Substitutions in an antibody Fv against a thioredoxin family protein

The target was a thioredoxin family protein from Bacteroidota: MNPNWQELKAVGELPEIVLKSAERPQILFKHSTRCSISTMALNRLMKLDYAFFAQADFYYLDLIAHRDVSAAIADTFDVHHESPQVVVVMNGEATYDASHMEINVAELMTETARNS

The starting Fv, numbered sequentially along each chain (H: heavy, L: light, target residues unprefixed), was: VH: QVQLTESGPGLVAPSQSLSITCTVSGFSHPSSTVHWVRQPPGKGLEWLVVIYGVGFAFYNSALKSRLSISKDNSKSQVFLKMNSLQTDDTAMYYCARGNTMDYWGQGTTLTVSS VL: DIELTQSPATLSVTPGDSVSLSCRASQSIGTHLHWYQQKSHESPRLLIKYASELMSGIPSRFSGSGSGTDFTLSINSVETEDFGMYFCQQKYGLRATFGGGTKLEIK

A model of the two together, with the target as the first chain:
Amino acid sequence: MNPNWQELKAVGELPEIVLKSAERPQILFKHSTRCSISTMALNRLMKLDYAFFAQADFYYLDLIAHRDVSAAIADTFDVHHESPQVVVVMNGEATYDASHMEINVAELMTETARNS
Amino acid sequence: QVQLTESGPGLVAPSQSLSITCTVSGFSHPSSTVHWVRQPPGKGLEWLVVIYGVGFAFYNSALKSRLSISKDNSKSQVFLKMNSLQTDDTAMYYCARGNTMDYWGQGTTLTVSS
Amino acid sequence: DIELTQSPATLSVTPGDSVSLSCRASQSIGTHLHWYQQKSHESPRLLIKYASELMSGIPSRFSGSGSGTDFTLSINSVETEDFGMYFCQQKYGLRATFGGGTKLEIK
């Protein structure tokens, strides 16, 4: 696992993510461990240039194991649930999301920087 | 489709507490995030508080000592309490849903008068 | 707290005029600024989110621009239903604030 990725396992972690999002981007990836599209998306994200994202926090969610957390993300950040999905949170709000084959490293980097 | 309805006491004496309820309906895609915003007669909008789906909240800094917010997700209700009411708390009180406040209730009038 | 200053306080125009409303932030807020319309005796309505994103159902004569500290709401060819109050609102960080509003009224 990339050393900057943190596993997101509990709904109770969301308040701290919101707090941190006022200081730096919080990037949440919802992974379905039984889905090849989700595995392909994860592999693309694992190739991120970590020098570029040195000031962002990255979270990995096993959404099959933690459906309650997946639902809480959709509710808290006002995004329609998809799987796989990446969500960028800034200032307590989802400023970008992408799902399925639309998950793209270059777009993620651009959209994270655009709303900083 | 999403509708918000505020309900409250209407008239309250100074030094008492306000308790108002926001009921959210429309089941397609309800965010549980709710804001409260007030508007004194003939004046602008003043943001009071946001509460998120998991129950944590952030308050207007100037009013934090008098405000508290809670929610009942099973009833899709959000409860705002304001203590130590004064006449300058007279206003229309709105609840609004979503991170960008894209859905607003019709408001409920609070008059603080002896 | 981040202060928003709206100008002018009142704009008197004839239907068909084009207008610009200003909102200035006390510090840079990126594009975390939203515009609301409030007609007499109505609740506010979100027109534009994130400085320039027009909400669904809002007429294309409305547009928004700006980033950082200076933001503009533009109305191309004002119609009679456009008269009312306009508020900007920021949420940079975890707490929101509104500007003081601009009243758009018939000349």

All structures and binding outcomes here were predicted by computer, with designs compared by a modelled interface score, and none was measured.

The first mutant combined H:p.Ser31Asn and L:p.Leu94Ser. H:Ser31 had hydrogen-bonded to the backbone of target Asp75 and rested against Asp78, while L:Leu94 in CDR-L3 lay on the helical residues Leu19 and Ala22. The mutant was predicted to bind far more weakly than the starting design. It could not be placed reliably on the target, so its contacts were unknown, although losing a hydrophobic leucine was a plausible cost.

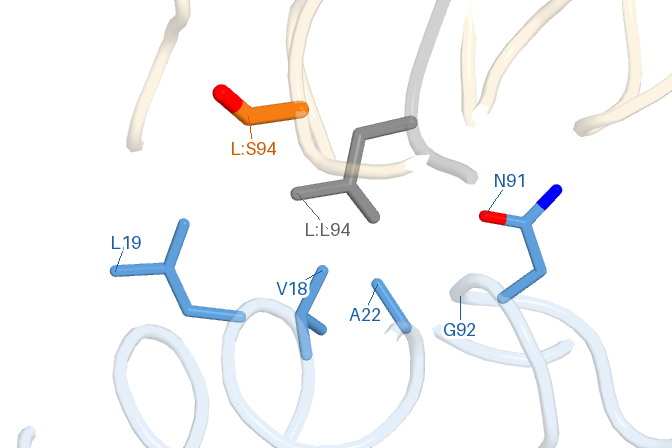
L:p.Leu94Ser near target Val18, Leu19, Ala22, Asn91 and Gly92, with the old side chain gray, the new one orange and target residues blue. Here and below, any dashes link polar atoms that lie close in one sampled model; the discussion ignores those that don't recur across predictions.

The next mutant carried L:p.His32Phe and L:p.Tyr92Gly. L:His32 in CDR-L1 had hydrogen-bonded to Asn91 and the Asn115 backbone, whereas L:Tyr92 only grazed Asn91. Predicted binding was tighter, making this the best design so far. The phenylalanine packed against Met90, Asn91, Thr95 and Asn115, and L:Glu53 gained a salt bridge to Arg114. Broad nonpolar packing may have outweighed the histidine's hydrogen bonds, though the glycine could also have contributed.

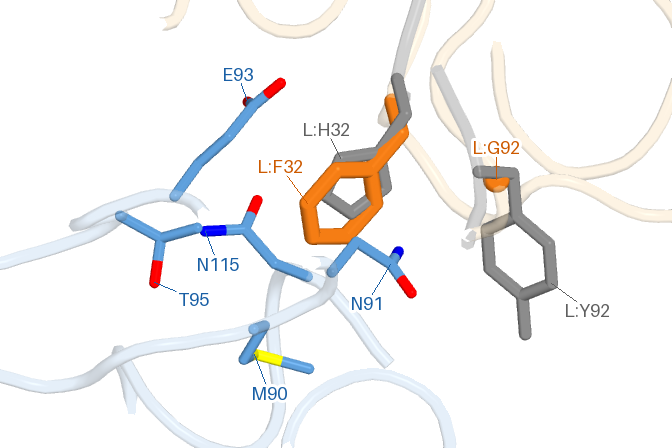
L:p.His32Phe and L:p.Tyr92Gly with target Met90, Asn91, Glu93, Thr95 and Asn115.

On that background, L:p.Phe32Tyr and L:p.Glu53Asp altered both the newly packed ring and the partner of Arg114. This mutant was inferior by the score. The aspartate kept the salt bridge, and the tyrosine kept Met90, Thr95 and Asn115 but no longer packed against Asn91. Either the added hydroxyl or the shorter acid may have fitted less well.

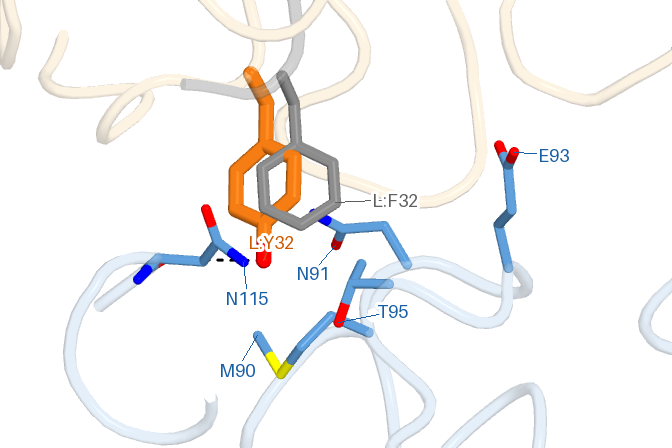
L:p.Phe32Tyr with target Met90, Asn91, Glu93, Thr95 and Asn115.

L:p.Phe32Val changed the same ring, alongside L:p.Gly93Arg at a glycine that brushed Asn91. The pair was predicted to bind far worse than the best design so far. Valine only skimmed Glu93 and Thr95, the arginine bonded to Asn91 through its own backbone, and the Arg114 salt bridge disappeared. Valine was probably too short to cover the patch, though the arginine's effect could not be separated.

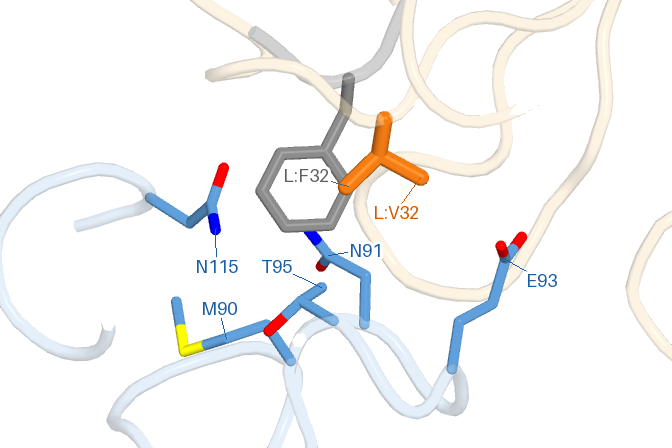
L:p.Phe32Val with target Met90, Asn91, Glu93, Thr95 and Asn115.

In CDR-H2, H:p.Gly53Asp and H:p.Phe56Thr replaced a glycine in faint contact with Thr76 and a ring lying on Pro15 and Leu19. Predicted binding was far weaker, and no dependable model of the complex emerged. Threonine may have offered too little hydrophobic surface, and the new carboxylate may have been repelled by nearby Asp75.

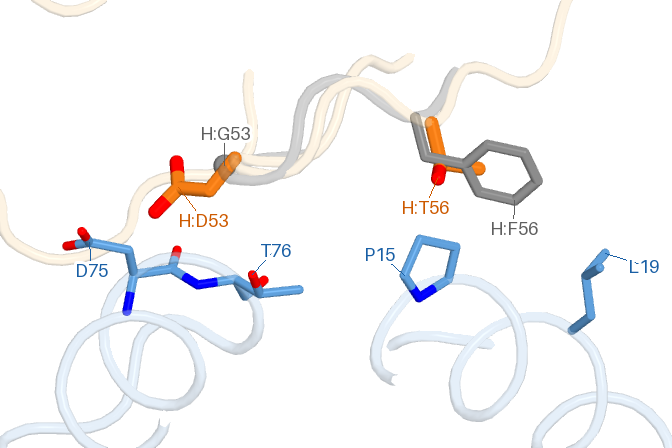
H:p.Gly53Asp and H:p.Phe56Thr laid onto the earlier design's pose, with target Pro15, Leu19, Asp75 and Thr76.

The single substitution H:p.Ser32Gly removed a CDR-H1 side chain that by then only brushed Asp75. It was superior by the score and was carried forward. The glycine itself made little contact, but H:Ser31 gained a hydrogen bond to Asp75, the H:Asn99 backbone gained one to Asp78, and H:Val54 reached Val11. H:Asp102 also no longer sat near the like charge of Asp78. The benefit therefore seemed indirect, perhaps from the loops settling differently.

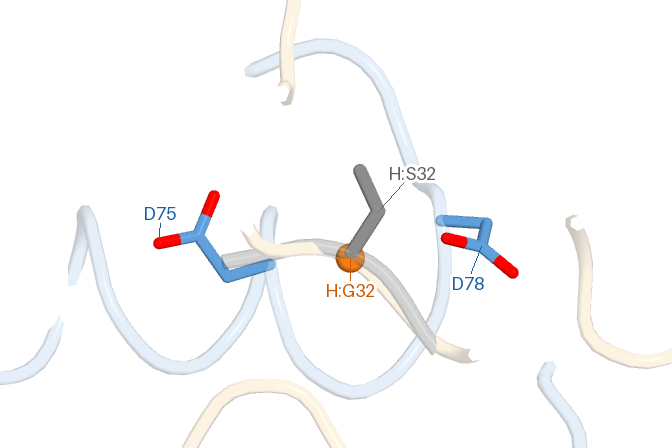
H:p.Ser32Gly with target Asp75 and Asp78.

Next came H:p.Gly53Ala and H:p.Phe56Leu. In the best design so far, the glycine grazed Asp75 and Thr76, and the phenylalanine lay on Pro15 and Val18. This mutant was predicted to bind better, and both substitutions were kept. Alanine packed against Thr76, and leucine spanned Pro15, Val18 and Leu19. H:His29 gained packing against Asp75 and Asp78, and H:Val54 against Val18, although H:Thr33 and H:Tyr52 lost contacts. Together, the two aliphatic side chains probably fitted the helical surface more closely.

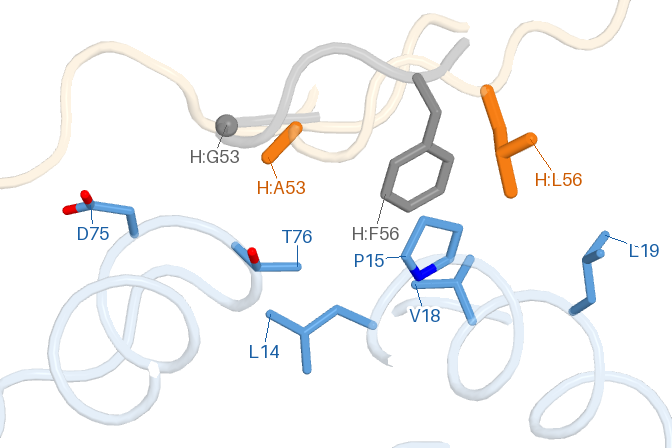
H:p.Gly53Ala and H:p.Phe56Leu with target Leu14, Pro15, Val18, Leu19, Asp75 and Thr76.

H:p.Leu56Phe then reversed the substitution on that hydrophobic helix, while L:p.Phe32Gln replaced the ring covering Met90, Asn91, Thr95 and Asn115. The result was predicted to bind more weakly. Glutamine hydrogen-bonded to Asn91, Glu93 and the Met90 backbone but lost Asn115, and H:Phe56 missed Val18. The new bonds may only have repaid the cost of stripping water from an amide, though the reversion could also have explained the decline.

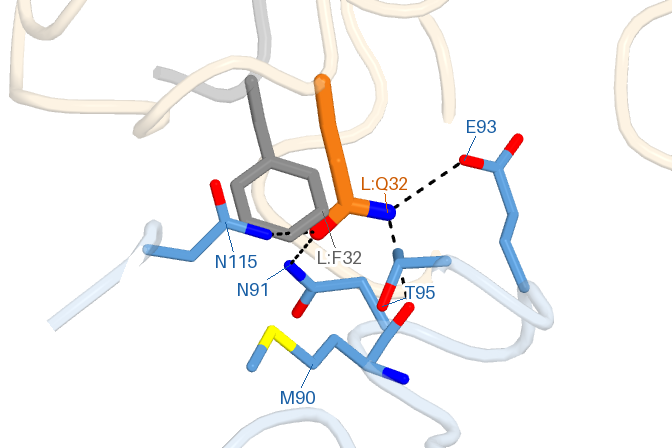
L:p.Phe32Gln with target Met90, Asn91, Glu93, Thr95 and Asn115.

Another mutant paired L:p.Phe32Asn, on the same patch, with L:p.Gly92Pro, at a residue in light contact with Asn91. It was far inferior by the score. Asparagine scarcely reached Asn91 and Asn115, and the L:Lys91 backbone lost its hydrogen bond to Asn91. Lost packing was a likely cause, possibly compounded by proline constraining CDR-L3.

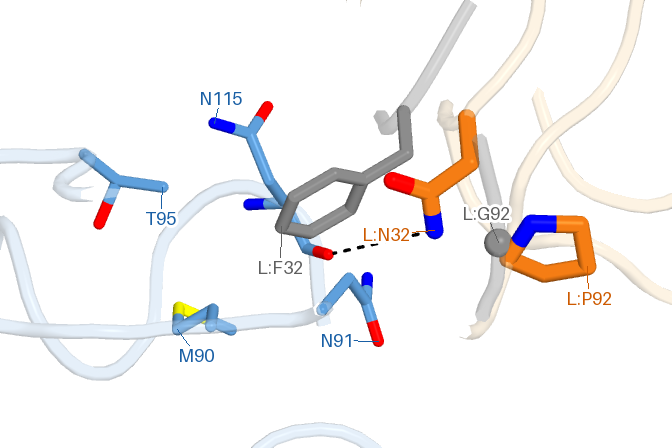
L:p.Phe32Asn and L:p.Gly92Pro with target Met90, Asn91, Thr95 and Asn115.

H:p.Leu56Asn and H:p.Gly98Leu changed the leucine on Pro15, Val18 and Leu19 and a CDR-H3 glycine at the edge of Asp78. The mutant was predicted to bind worse. Asparagine retained only Pro15, and H:Leu98 found no lasting partner. A polar amide presumably suited the hydrophobic helix less well than leucine had.

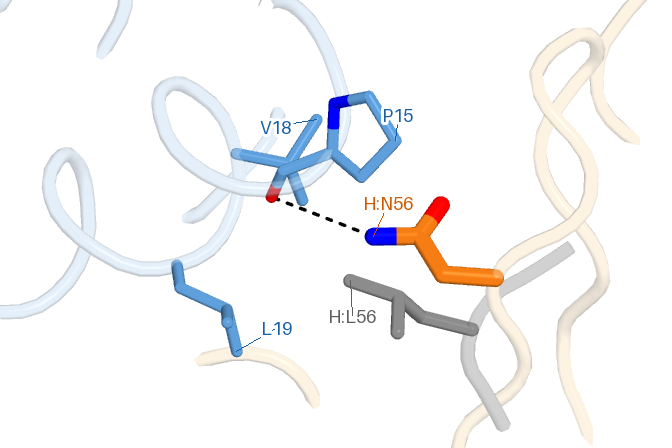
H:p.Leu56Asn with target Pro15, Val18 and Leu19.

H:p.His29Leu was then tried with H:p.Tyr52Trp. The histidine had packed against Ala74, Asp75 and Asp78 and hydrogen-bonded to Asp75, while the tyrosine rested on Gly92. Binding was predicted to be far weaker. Tryptophan still met Gly92, but H:Leu29 made no stable contact. Leucine cannot hydrogen-bond to a carboxylate through its side chain, which probably mattered here, although tryptophan's bulk might have too.

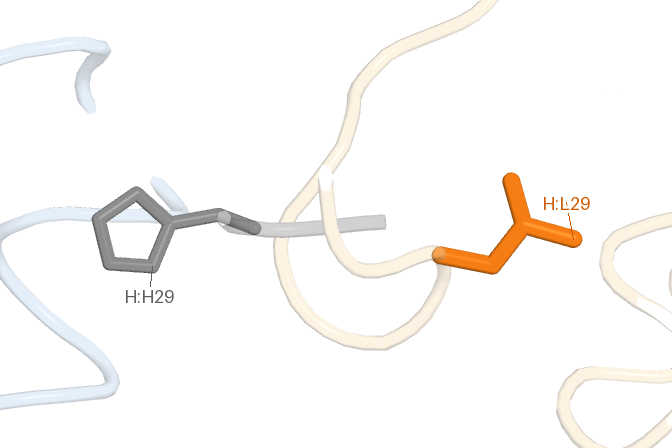
H:p.His29Leu with the old binder laid onto the new pose, and no target residue near enough to draw.

H:p.Met101Gly altered a CDR-H3 residue with no consistent target contact. The mutant was inferior by the score. Glycine made no such contact either, yet H:His29 lost its packing against Ala74 and Asp78. The methionine may have supported the binding loops from within the antibody.

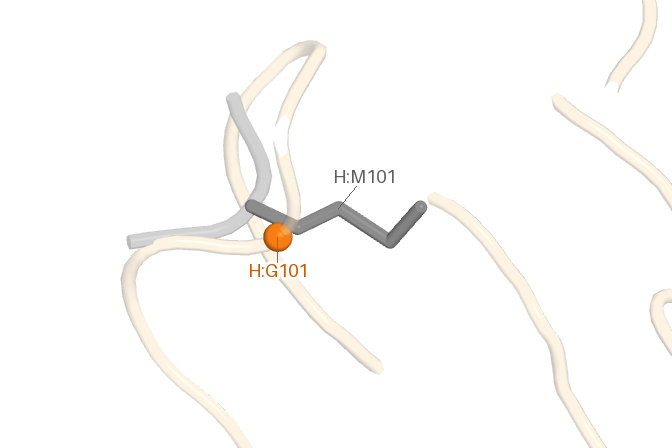
H:p.Met101Gly, with no target residue near enough to draw.

H:p.Gly32Leu and L:p.Gly93Glu added side chains to glycines that grazed Asp75 and Asn91, respectively. This mutant was predicted to bind more weakly than the best design so far. Both new residues stayed marginal, while H:His29 and H:Val54 lost packing and H:Thr33 and H:Tyr52 regained contacts. A shift in the heavy-chain loops may have been responsible, but the contacts gave no clear answer.

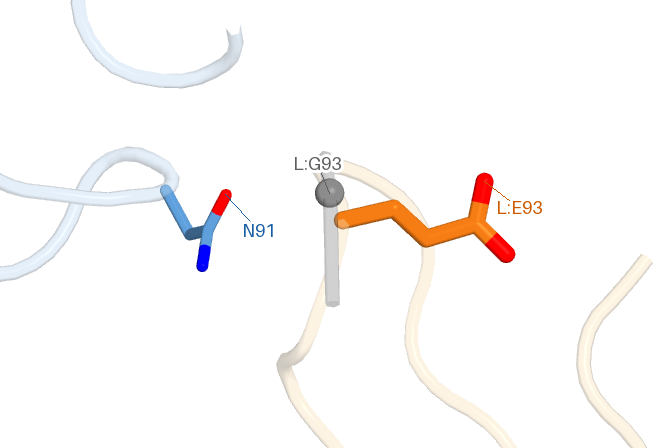
L:p.Gly93Glu with target Asn91.

H:p.His29Leu, which replaced the histidine on Ala74, Asp75 and Asp78, was also combined with L:p.Arg95Leu, at a residue lacking any regular target partner. Predicted binding was far worse. Neither leucine held a contact with the target. Two large declines sharing one substitution pointed to the histidine's importance, although it was never changed alone.

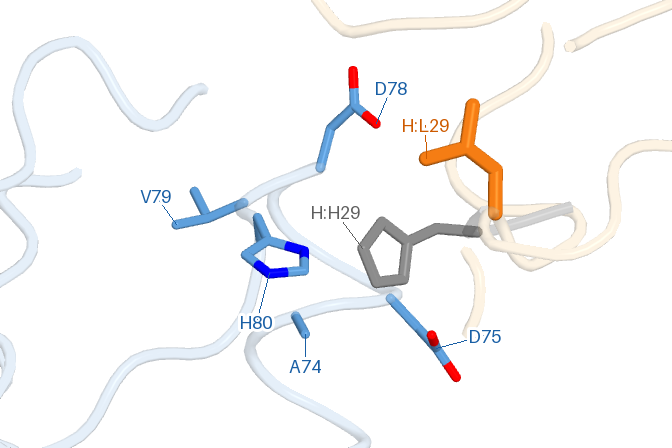
H:p.His29Leu with target Ala74, Asp75, Asp78, Val79 and His80.

L:p.Met55Leu changed a CDR-L2 residue that had no persistent contact with the target. The mutant was predicted to bind about equally well and was not adopted. Leucine likewise stayed off the target, consistent with a conservative exchange outside the interface.

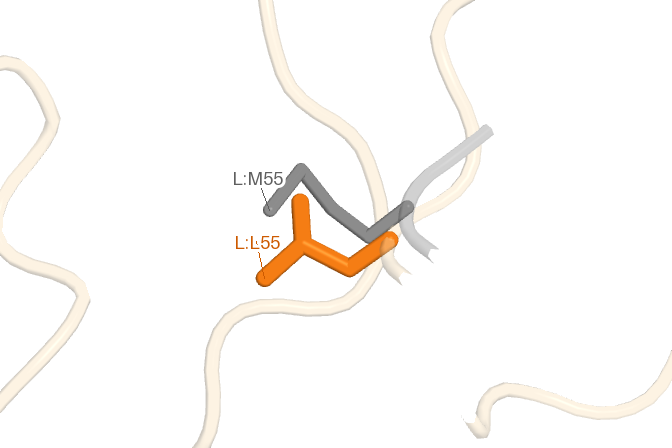
L:p.Met55Leu, with no target residue near enough to draw.

The best design overall carried H:p.Ser32Gly, H:p.Gly53Ala, H:p.Phe56Leu, L:p.His32Phe and L:p.Tyr92Gly. It was predicted to bind far better than the starting Fv, with a confidently modelled interface. Its sequence was: VH: QVQLTESGPGLVAPSQSLSITCTVSGFSHPSGTVHWVRQPPGKGLEWLVVIYAVGLAFYNSALKSRLSISKDNSKSQVFLKMNSLQTDDTAMYYCARGNTMDYWGQGTTLTVSS VL: DIELTQSPATLSVTPGDSVSLSCRASQSIGTFLHWYQQKSHESPRLLIKYASELMSGIPSRFSGSGSGTDFTLSINSVETEDFGMYFCQQKGGLRATFGGGTKLEIK

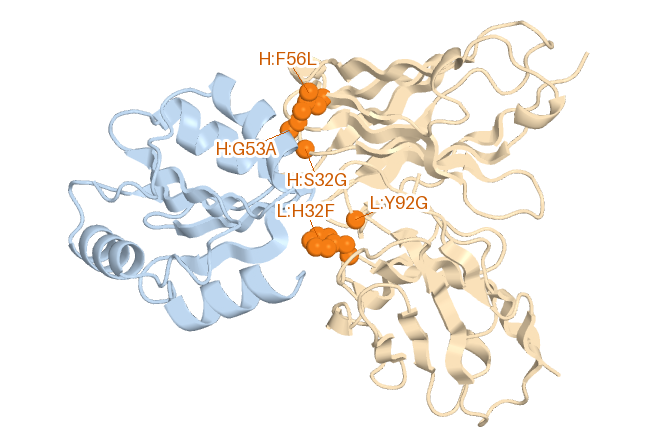
The whole final complex, with the target pale blue, the binder pale orange and side chains that differ from the start as orange spheres.

Taken together, the predictions favored nonpolar cover on two target patches. On the helix bearing Pro15, Val18, Leu19 and Ala22, this came from the aliphatic H:Val54, H:Leu56 and L:Leu94. Over Met90, Asn91, Thr95 and Asn115, it came from L:Phe32. Polar and basic partners met the target's acids: H:His29 at Asp75, H:Arg97 at Asp78, and L:Tyr50 and L:Lys91 at Glu93. Near Asp75 and Thr76, the small H:Gly32 and H:Ala53 were preferred.

The predictions disfavored mutants that put polar residues on the hydrophobic helix, a short or more polar residue in place of L:Phe32, an acid at H:53, proline at L:92 or leucine in place of H:His29, though all of these lessons came from paired substitutions. They also favored keeping H:Met101 over trimming it to glycine, even though it did not contact the target directly.